# An antibody interface with a clostridial nucleotidyltransferase domain

A site that mixes carboxylates, exposed backbone and nonpolar side chains poses a problem of dehydration: a binder must displace water from the oily surfaces while offering new partners to the polar groups it buries. Here an antibody Fv faced such a site on a nucleotidyltransferase domain-containing protein from Clostridium. Nothing was assayed; all structures and effects on binding were computed predictions.

Target sequence: MFESFENVYLFGSIINEKRTPNDIDLLLIYKDFSSRLLIDLDKISTIFDQLYGFSFDLTVLSEHEEEESSFIIRLNSNYLKLK

Starting Fv: VH: EVQLVESGGGLVKPGGSLRLSCAASGFNVGSKAMHWVRQAPGKGLEWVSSIVGPGSRTYYADSVKGRFTISRDNSGNSLFLQMNSLRVEDTAVYYCARGIIFSSVVPPLDYFKNWGQGTLVTVSS VL: QSVLTQTPSASGTPGQRVTISCSGSRSNIGSNNVYWFQQFPGAAPQLLIYRNSNRASGVPARFSGSKSDTSASLAISGLRSEDEAHYYCAAYDNSLSGYVFGGGTKVTVL

The predicted pose of the binder on its target:
């Protein structure tokens, strides 16, 4: 399921808030882009929607893009690492 | 709660310019794909423009390329549409919309999850 | 002309099933997910169905979406008066490098 991605994080309102969120934020970090990545994303979105009953918001960054934006640092440890 | 509020619509003559704004709350505009979609009076929906990913890559419908510019101000949490060389056929209610994917490489998987109330642009002589 | 073709109207009595079709091509529906939006008079569109068949948060189970080949379908079972609205299908189009919509279907509850 996460084979195209080096790292996977859960973040956003489900981590930061006490009430039931409508949306769940997923951070997916890849090393090299491929058309397989799009197939894997479609599968991940479908499976998570079916299992958890929430729609997921997807943040998909290369390792380089994450480093340049400092995205993980800006989460201020408000995340759960899944991979 | 996600909210999107458009403003800046109005009456303008052909060849004129307008700048639309979309104030966002409940999320960071710089961490989601953002879109403009318009609807001519009595007509259907038409996608206009998108700004995506950390590099702020932009996409435009052929009907507006070279005339419209999408941008965002992350510190002010706002999305903008600069509309130049306006034509009568640009008359529409303009909606801003939030996507669910923030990436430079996956626009095909995104969609318009949250919508603002719209702002009316009328282009008439 | 909208890129995706929808029948302009559909109608039914309360409790009936109404089906809305959306016809596209290989470059849009045939390759990409379909989304459906509901728009009440004077209001902004709202997401109804995403990724072909998933209901958005708060959407009743009587709404269902499906996709086959280059066409998509939205069904409303147990039609209610509050379902009277315009319904739009949408998809990304690989050839246009952008999103495309159907022309909309006005559902009338008789």
């Amino acid at each position: 399921m996460f084979e195209s991605f080096e790292n996977v994080y859960l973040f956003g309102s489900i981590i930061n808030e006490k009430r039931t969120p409508n949306d769940i934020d997923l951070l997916l970090i890849y090393k090299d882009f491929s058309s397989r990545l799009l197939i894997d994303l479609d599968k991940i979105s479908t499976i998570f929607d079916q299992l958890y009953g929430f729609s997921f918001d997807l943040t998909v960054l290369s390792e380089h893009e994450e480093e340049e934006s400092s995205f993980i640092i800006r989460l201020n440890s408000n995340y759960l690492k899944l991979k | 709660e996600v909210q999107l509020v458009e403003s800046g619509g109005g009456l303008v003559k052909p060849g004129g310019s307008l700048r639309l704004s979309c104030a966002a709350s409940g999320f960071n505009v710089g961490s989601k794909a953002m879109h403009w979609v318009r609807q001519a009076p009595g007509k259907g929906l038409e996608w206009v423009s998108s700004i995506v990913g950390p590099g702020s890559r932009t996409y435009y419908a052929d009907s507006v390329k070279g005339r419209f510019t999408i941008s965002r101000d992350n510190s002010g949490n706002s999305l903008f549409l600069q509309m130049n060389s306006l034509r009568v056929e640009d008359t529409a209610v303009y909606y801003c919309a939030r996507g669910i994917i923030f990436s430079s490489v996956v626009p095909p998987l995104d969609y318009f999850k949250n919508w603002g109330q719209g702002t009316l642009v009328t282009v008439s002589s | 002309q909208s890129v995706l073709t929808q029948t302009p109207s559909a109608s039914g009595t309360p409790g009936q099933r109404v089906t809305i079709s959306c016809s596209g091509s290989r470059s849009n529906i045939g390759s990409n997910n379909v989304y459906w939006f509901q728009q009440f008079p004077g209001a902004a569109p709202q997401l109804l169905i995403y990724r072909n068949s998933n209901r958005a948060s708060g959407v009743p189970a009587r709404f269902s979406g499906s996709k086959s080949d280059t066409s998509a379908s939205l069904a409303i079972s147990g039609l209610r008066s509050e379902d009277e609205a315009h319904y739009y299908c949408a998809a990304y189009d690989n050839s246009l490098s952008g999103y495309v919509f159907g022309g909309g279907t006005k559902v009338t509850v008789l």

Binder residues carry the prefix H: (heavy chain) or L: (light chain), and target residues carry none. Numbering is sequential along each chain. Each mutant was compared with the parent sequence, the best design up to that point.

## The charged surface and the strand edge

In the starting Fv, CDR-H3 paired with the backbone of target Leu58 and Val60. The first mutant, H:S31E/H:R98K, changed a CDR-H1 serine that grazed Thr59 and a CDR-H3 arginine that formed salt bridges with Asp23 and Asp57. When these mutations were introduced, the predicted complex was tighter, and the mutant became the parent sequence. H:Glu31 lay against Phe71 and paired with Arg74, while H:Lys98 kept only the Asp57 bridge. The new charge pair plausibly outweighed the lost one.

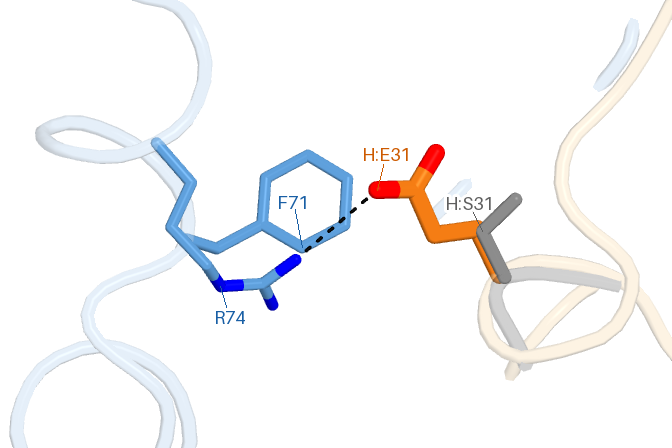
H:S31E beside Phe71 and Arg74, with the old side chain gray, the new one orange and target residues blue. Here and below, any dashes link polar atoms that lie close in one sampled model; the text follows the consensus of the predictions, so the two can differ.

H:K32R/H:S103R/L:Y50R replaced a lysine paired with Asp25 and Asp57, a serine resting on Val60, and a framework tyrosine hydrogen-bonded to Asp49. In predicted binding, this mutant was far inferior to the parent sequence. It could not be placed reliably on the target, so no contacts explained the loss, although crowding by arginine near the paired strands was conceivable.

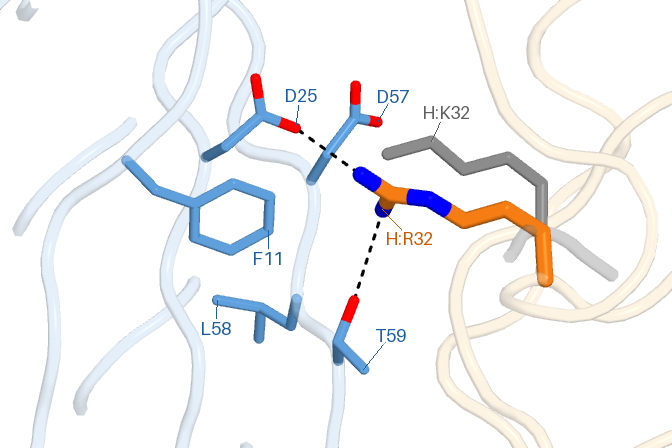
H:K32R with Phe11, Asp25 and Asp57 to Thr59.

H:F102A/H:L109Y/H:Y111N altered the strand-pairing phenylalanine over Thr59, a leucine against Leu38 and Leu41, and a tyrosine at the fringe of Ser55. Modelled engagement faded sharply, leaving no dependable bound structure. Alanine can still make backbone hydrogen bonds, so altered packing or loop shape may have been responsible.

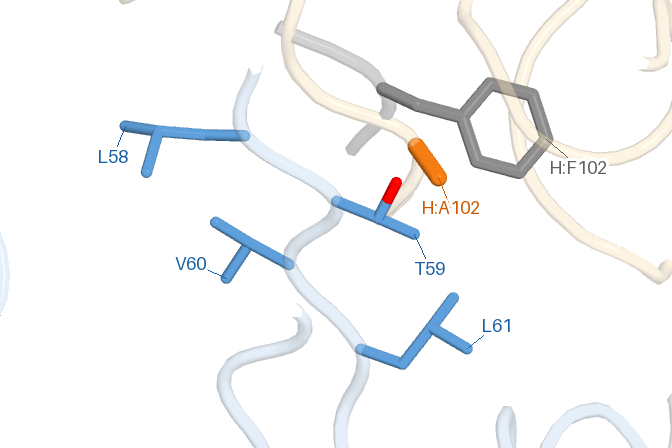
H:F102A along the target strand from Leu58 to Leu61.

H:S103R/L:N33S/L:Y50W changed the residues contacting Val60, Asp42 and Asp49, respectively. The prediction amounted to a large loss for binding, again without a trustworthy geometry. The recurrence of H:S103R suggested limited room beside Val60, but the light-chain mutations also removed hydrogen-bonding partners of the two aspartates.

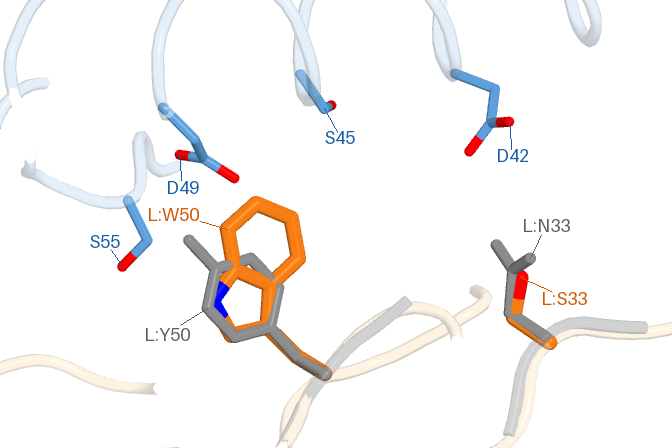
L:Y50W/L:N33S, superimposed on the parent's pose, near Asp42, Ser45, Asp49 and Ser55.

## The CDR-H3 tip and its flanks

H:S56D/H:S104P/H:V105E/H:L109Y replaced a serine without a stable contact, a serine hydrogen-bonded to Glu65, a valine on Phe33, and the leucine on Leu38 and Leu41. Computed binding went down relative to the parent sequence. H:Tyr109 gained hydrogen bonds to Asp42 and the Leu38 backbone, but H:Asp56 found no partner, and the links from H:Glu31 to Arg74 and L:Asn33 to Asp42 disappeared. Proline could not donate a hydrogen bond to Glu65, and placing glutamate against Phe33 probably carried a desolvation cost.

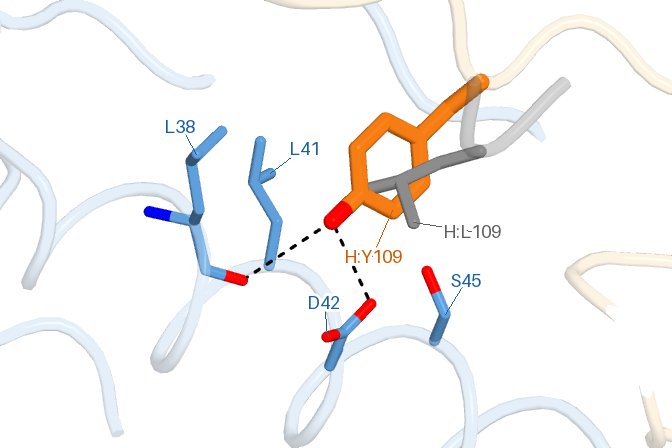
H:L109Y beside Leu38, Leu41, Asp42 and Ser45.

H:V105Y/H:Y111G exchanged the valine on Phe33 and the tyrosine near Ser55. With these mutations, the binder's predicted hold loosened. H:Tyr105 only skimmed Tyr30, Phe33 and Glu65, and H:Gly111 made no lasting contact. The hydroxyl may have kept the ring from settling, while glycine may have made the loop more mobile.

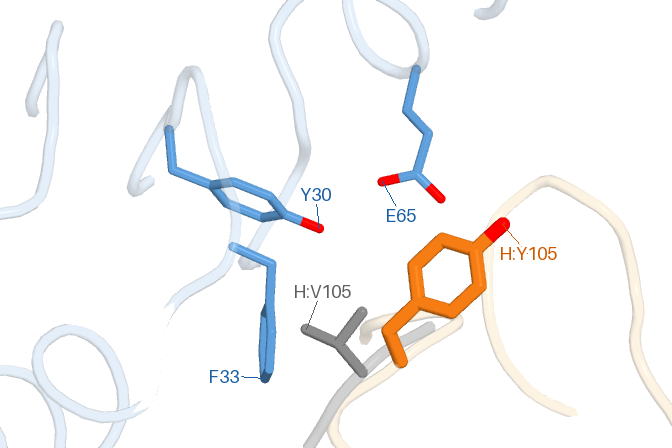
H:V105Y with Tyr30, Phe33 and Glu65.

H:K98R/H:V106M/L:N54Y changed the lysine paired with Asp57, a valine against Leu38 and Leu41, and an asparagine that brushed Asp49. The resulting complex was predicted to be weaker. Arginine recovered the Asp23 bridge and L:Tyr54 reached Thr46, but methionine retained only a glancing contact with Leu38, and H:Glu31 lost Arg74. A long side chain seemed poorly suited to position 106.

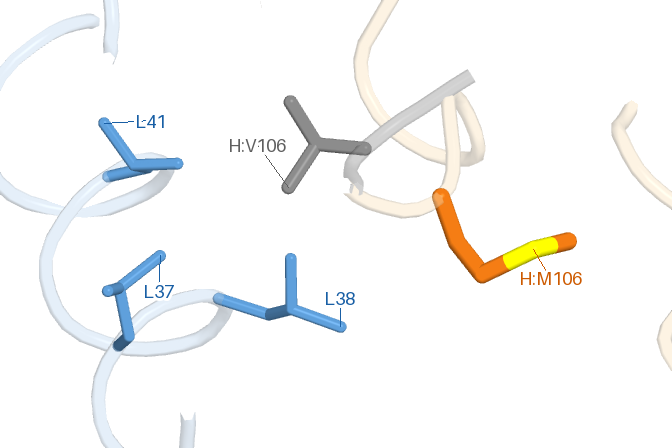
H:V106M facing Leu37, Leu38 and Leu41.

H:E31K/H:L109V/L:Y50K reversed the charge facing Arg74, shortened the leucine on Leu38 and Leu41, and replaced the tyrosine on Asp49. In expected binding, the mutant was inferior to the parent sequence. L:Lys50 formed a salt bridge with Asp49, but H:Lys31 kept only Phe71, and H:Val109 had no persistent contact. Repulsion from Arg74 and lost helix packing were both plausible causes.

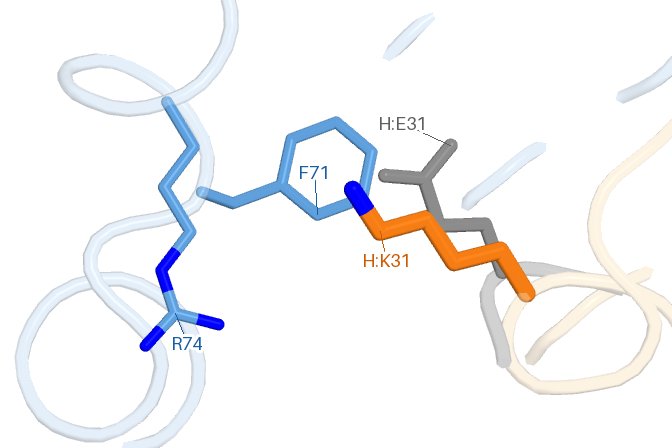
H:E31K next to Phe71 and Arg74.

## Between the target's strand and helix

H:I100N/L:Y50R changed an isoleucine whose backbone paired with Leu58 and whose side chain lay on Asp57, together with the tyrosine on Asp49. Predicted engagement remained about steady, and the parent sequence was retained. H:Asn100 preserved the pairing and, like H:Lys113, bonded to the Phe56 backbone, while L:Arg50 engaged both the charge and backbone of Asp49. These polar bonds may merely have repaid the cost of removing water.

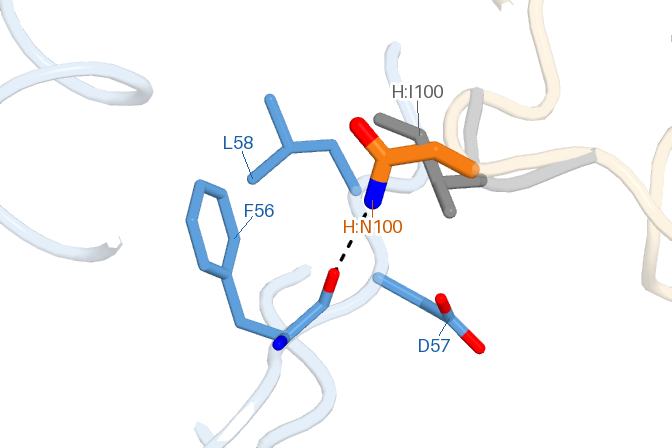
H:I100N alongside Phe56, Asp57 and Leu58.

H:V105F/H:V106A/H:K113R/L:Y50R replaced the valine on Phe33, its neighbor on Leu38 and Leu41, a lysine contacting Ser55 and Asp57, and the tyrosine on Asp49. This was a predicted gain for binding, and all four mutations were carried forward. H:Phe105 nestled among Tyr30, Phe33, Leu37, Leu38, Leu41 and Val60, while H:Ala106 largely withdrew. H:Arg113 held Asp57 and the Phe56 backbone, L:Arg50 paired with Asp49, and H:Tyr111 gained a hydrogen bond to that aspartate. Filling the hydrophobic pocket, perhaps with room ceded by alanine, was an attractive explanation, though it was not tested alone.

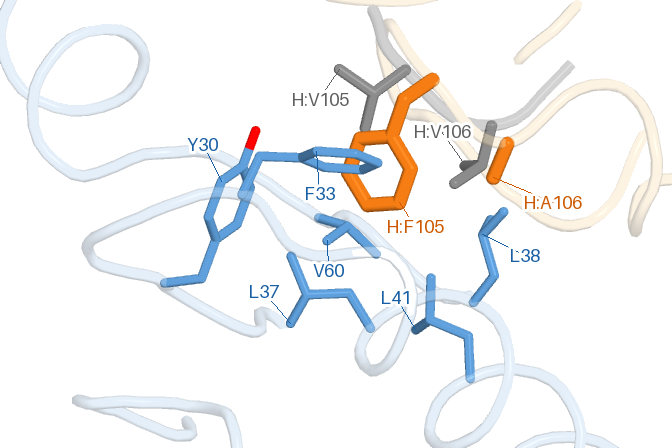
H:V105F/H:V106A among Tyr30, Phe33, Leu37, Leu38, Leu41 and Val60.

H:F105Y/H:R113Y/L:N33V/L:S57Y altered that pocket residue, the arginine on Phe56 and Asp57, the asparagine bonded to Asp42, and an unengaged CDR-L2 serine. Computed binding fell far below that of the parent sequence. L:Tyr57 reached Gly53, but H:Tyr105 kept only Phe33, H:Tyr113 lost its partners, and valine could not hydrogen-bond to Asp42. As with H:V105Y, the pocket appeared to exclude a hydroxyl, here alongside substantial polar losses.

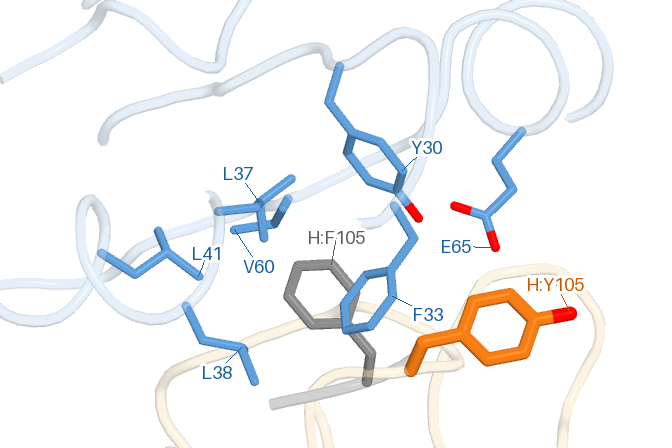
H:F105Y with nearby target residues, including Tyr30, Phe33, Leu41, Val60 and Glu65.

H:I100N/H:F102Y/L:R50Y changed both residues paired with the Leu58 and Val60 backbone, and reverted the arginine on Asp49. The modelled hold on the target loosened. Strand pairing and Thr59 packing survived, but position 50 lost its salt bridge, H:Tyr111 released Asp49, and neither H:Asn100 nor H:Arg113 bonded to Phe56. Because L:Y50R had earlier appeared in a neutral mutant, the arginine's value probably depended on the surrounding network.

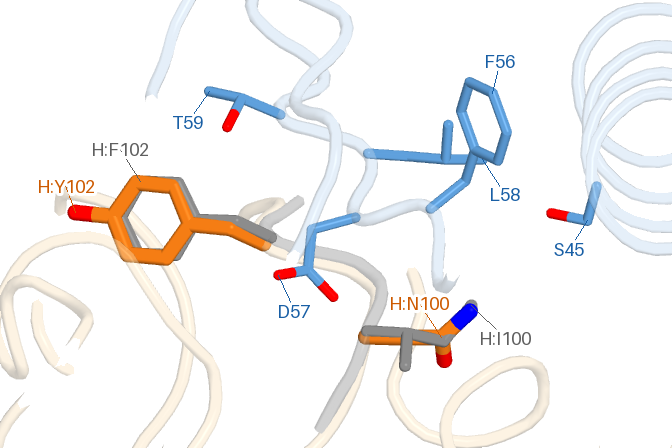
H:F102Y/H:I100N near Ser45 and the strand from Phe56 to Thr59.

H:I100N/H:P107G/H:R113K replaced the isoleucine paired with Leu58, a proline with no regular target partner, and the arginine on Phe56 and Asp57. With these mutations introduced, the computed complex was tighter, giving a new parent sequence. H:Asn100 and H:Lys113 both bonded to the Phe56 backbone, and lysine added Ser55 while keeping Asp57, although H:Tyr111 lost Asp49. Since H:I100N had also accompanied neutral and weaker predictions, the combination likely mattered, perhaps because glycine let the loop relax.

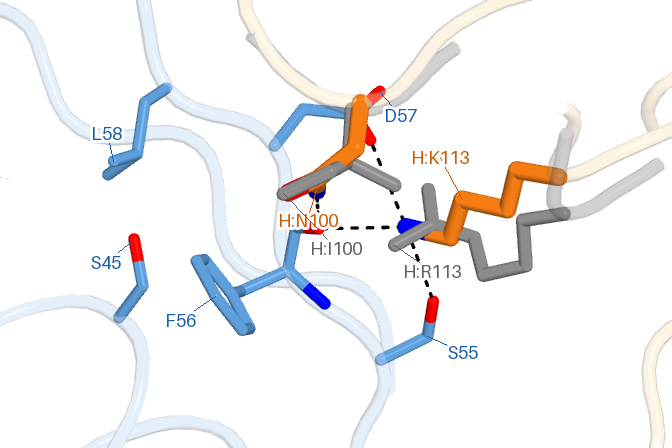
H:R113K/H:I100N near Ser45 and the strand from Ser55 to Leu58.

## The light-chain rim and the helix face

L:N54G/L:R55H/L:S57K changed a CDR-L2 asparagine that contacted Asp49 and two residues without settled partners. In predicted binding, the mutant was superior to the parent sequence and replaced it. Glycine gave up most of the Asp49 contact, but L:His55 rested on Tyr52, and L:Lys57 lay over Gly53 and bonded to the Pro21 backbone. L:Arg50 added bonds to the backbone of Leu51 and Phe54, and H:Tyr111 regained Asp49. Together, the mutations apparently seated the light chain more closely against the target's loops.

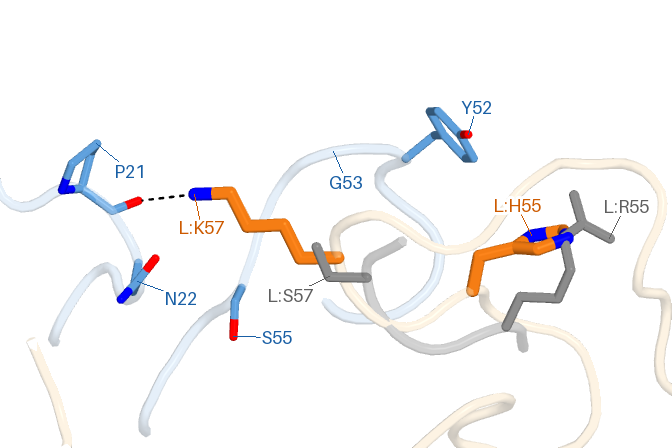
L:S57K/L:R55H with Pro21, Asn22, Tyr52, Gly53 and Ser55.

H:A106G/H:L109Y changed the alanine that grazed Leu38 and Leu41 and the leucine lying against both and Asp42. The predicted hold loosened, and neither mutation was kept. Glycine made no stable contact, tyrosine retained only Leu38, and light-chain contacts with Asp42, Thr46 and Leu51 were lost. The larger ring may have disturbed the fit of both chains along the helix.

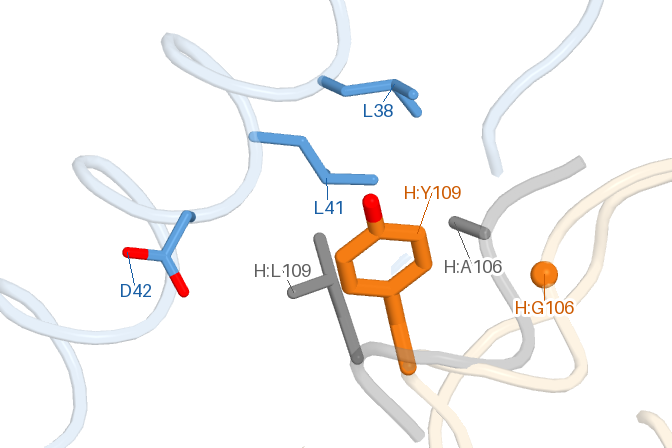
H:L109Y/H:A106G facing Leu38, Leu41 and Asp42.

## The interface as a whole

The best design carried H:S31E/H:R98K/H:I100N/H:V105F/H:V106A/H:P107G and L:Y50R/L:N54G/L:R55H/L:S57K, and was predicted to bind far better than the starting Fv.

Final sequence: VH: EVQLVESGGGLVKPGGSLRLSCAASGFNVGEKAMHWVRQAPGKGLEWVSSIVGPGSRTYYADSVKGRFTISRDNSGNSLFLQMNSLRVEDTAVYYCAKGNIFSSFAGPLDYFKNWGQGTLVTVSS VL: QSVLTQTPSASGTPGQRVTISCSGSRSNIGSNNVYWFQQFPGAAPQLLIRRNSGHAKGVPARFSGSKSDTSASLAISGLRSEDEAHYYCAAYDNSLSGYVFGGGTKVTVL

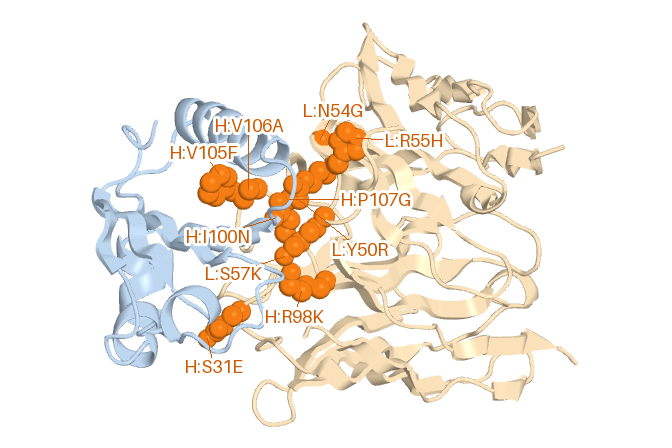
The final complex, with the target pale blue, the binder pale orange and side chains that differ from the start as orange spheres.

Because mutations were always made in groups, preferences at single positions remained inferences. The predictions favored a CDR-H3 that paired with the target strand through H:Asn100 and H:Phe102, filled the hydrophobic pocket with H:Phe105, kept small residues at 103, 106 and 107, and laid H:Leu109 against the helix. Around this core they favored complementary charges: H:Lys32, H:Lys98 and H:Lys113 at the aspartate cluster around Asp57, L:Arg50 at Asp49, and H:Glu31 at Arg74. Hydrogen-bond donors at H:Ser104 and L:Asn33, and a CDR-L2 reaching the loops through L:His55 and L:Lys57, completed the rim.

The predictions disfavored mutants with a hydroxyl or charge at heavy-chain position 105, arginine at 103, methionine at 106, tyrosine or valine at 109, or lysine at 31, as well as those that removed the ring at 102 or the positive charge at 113.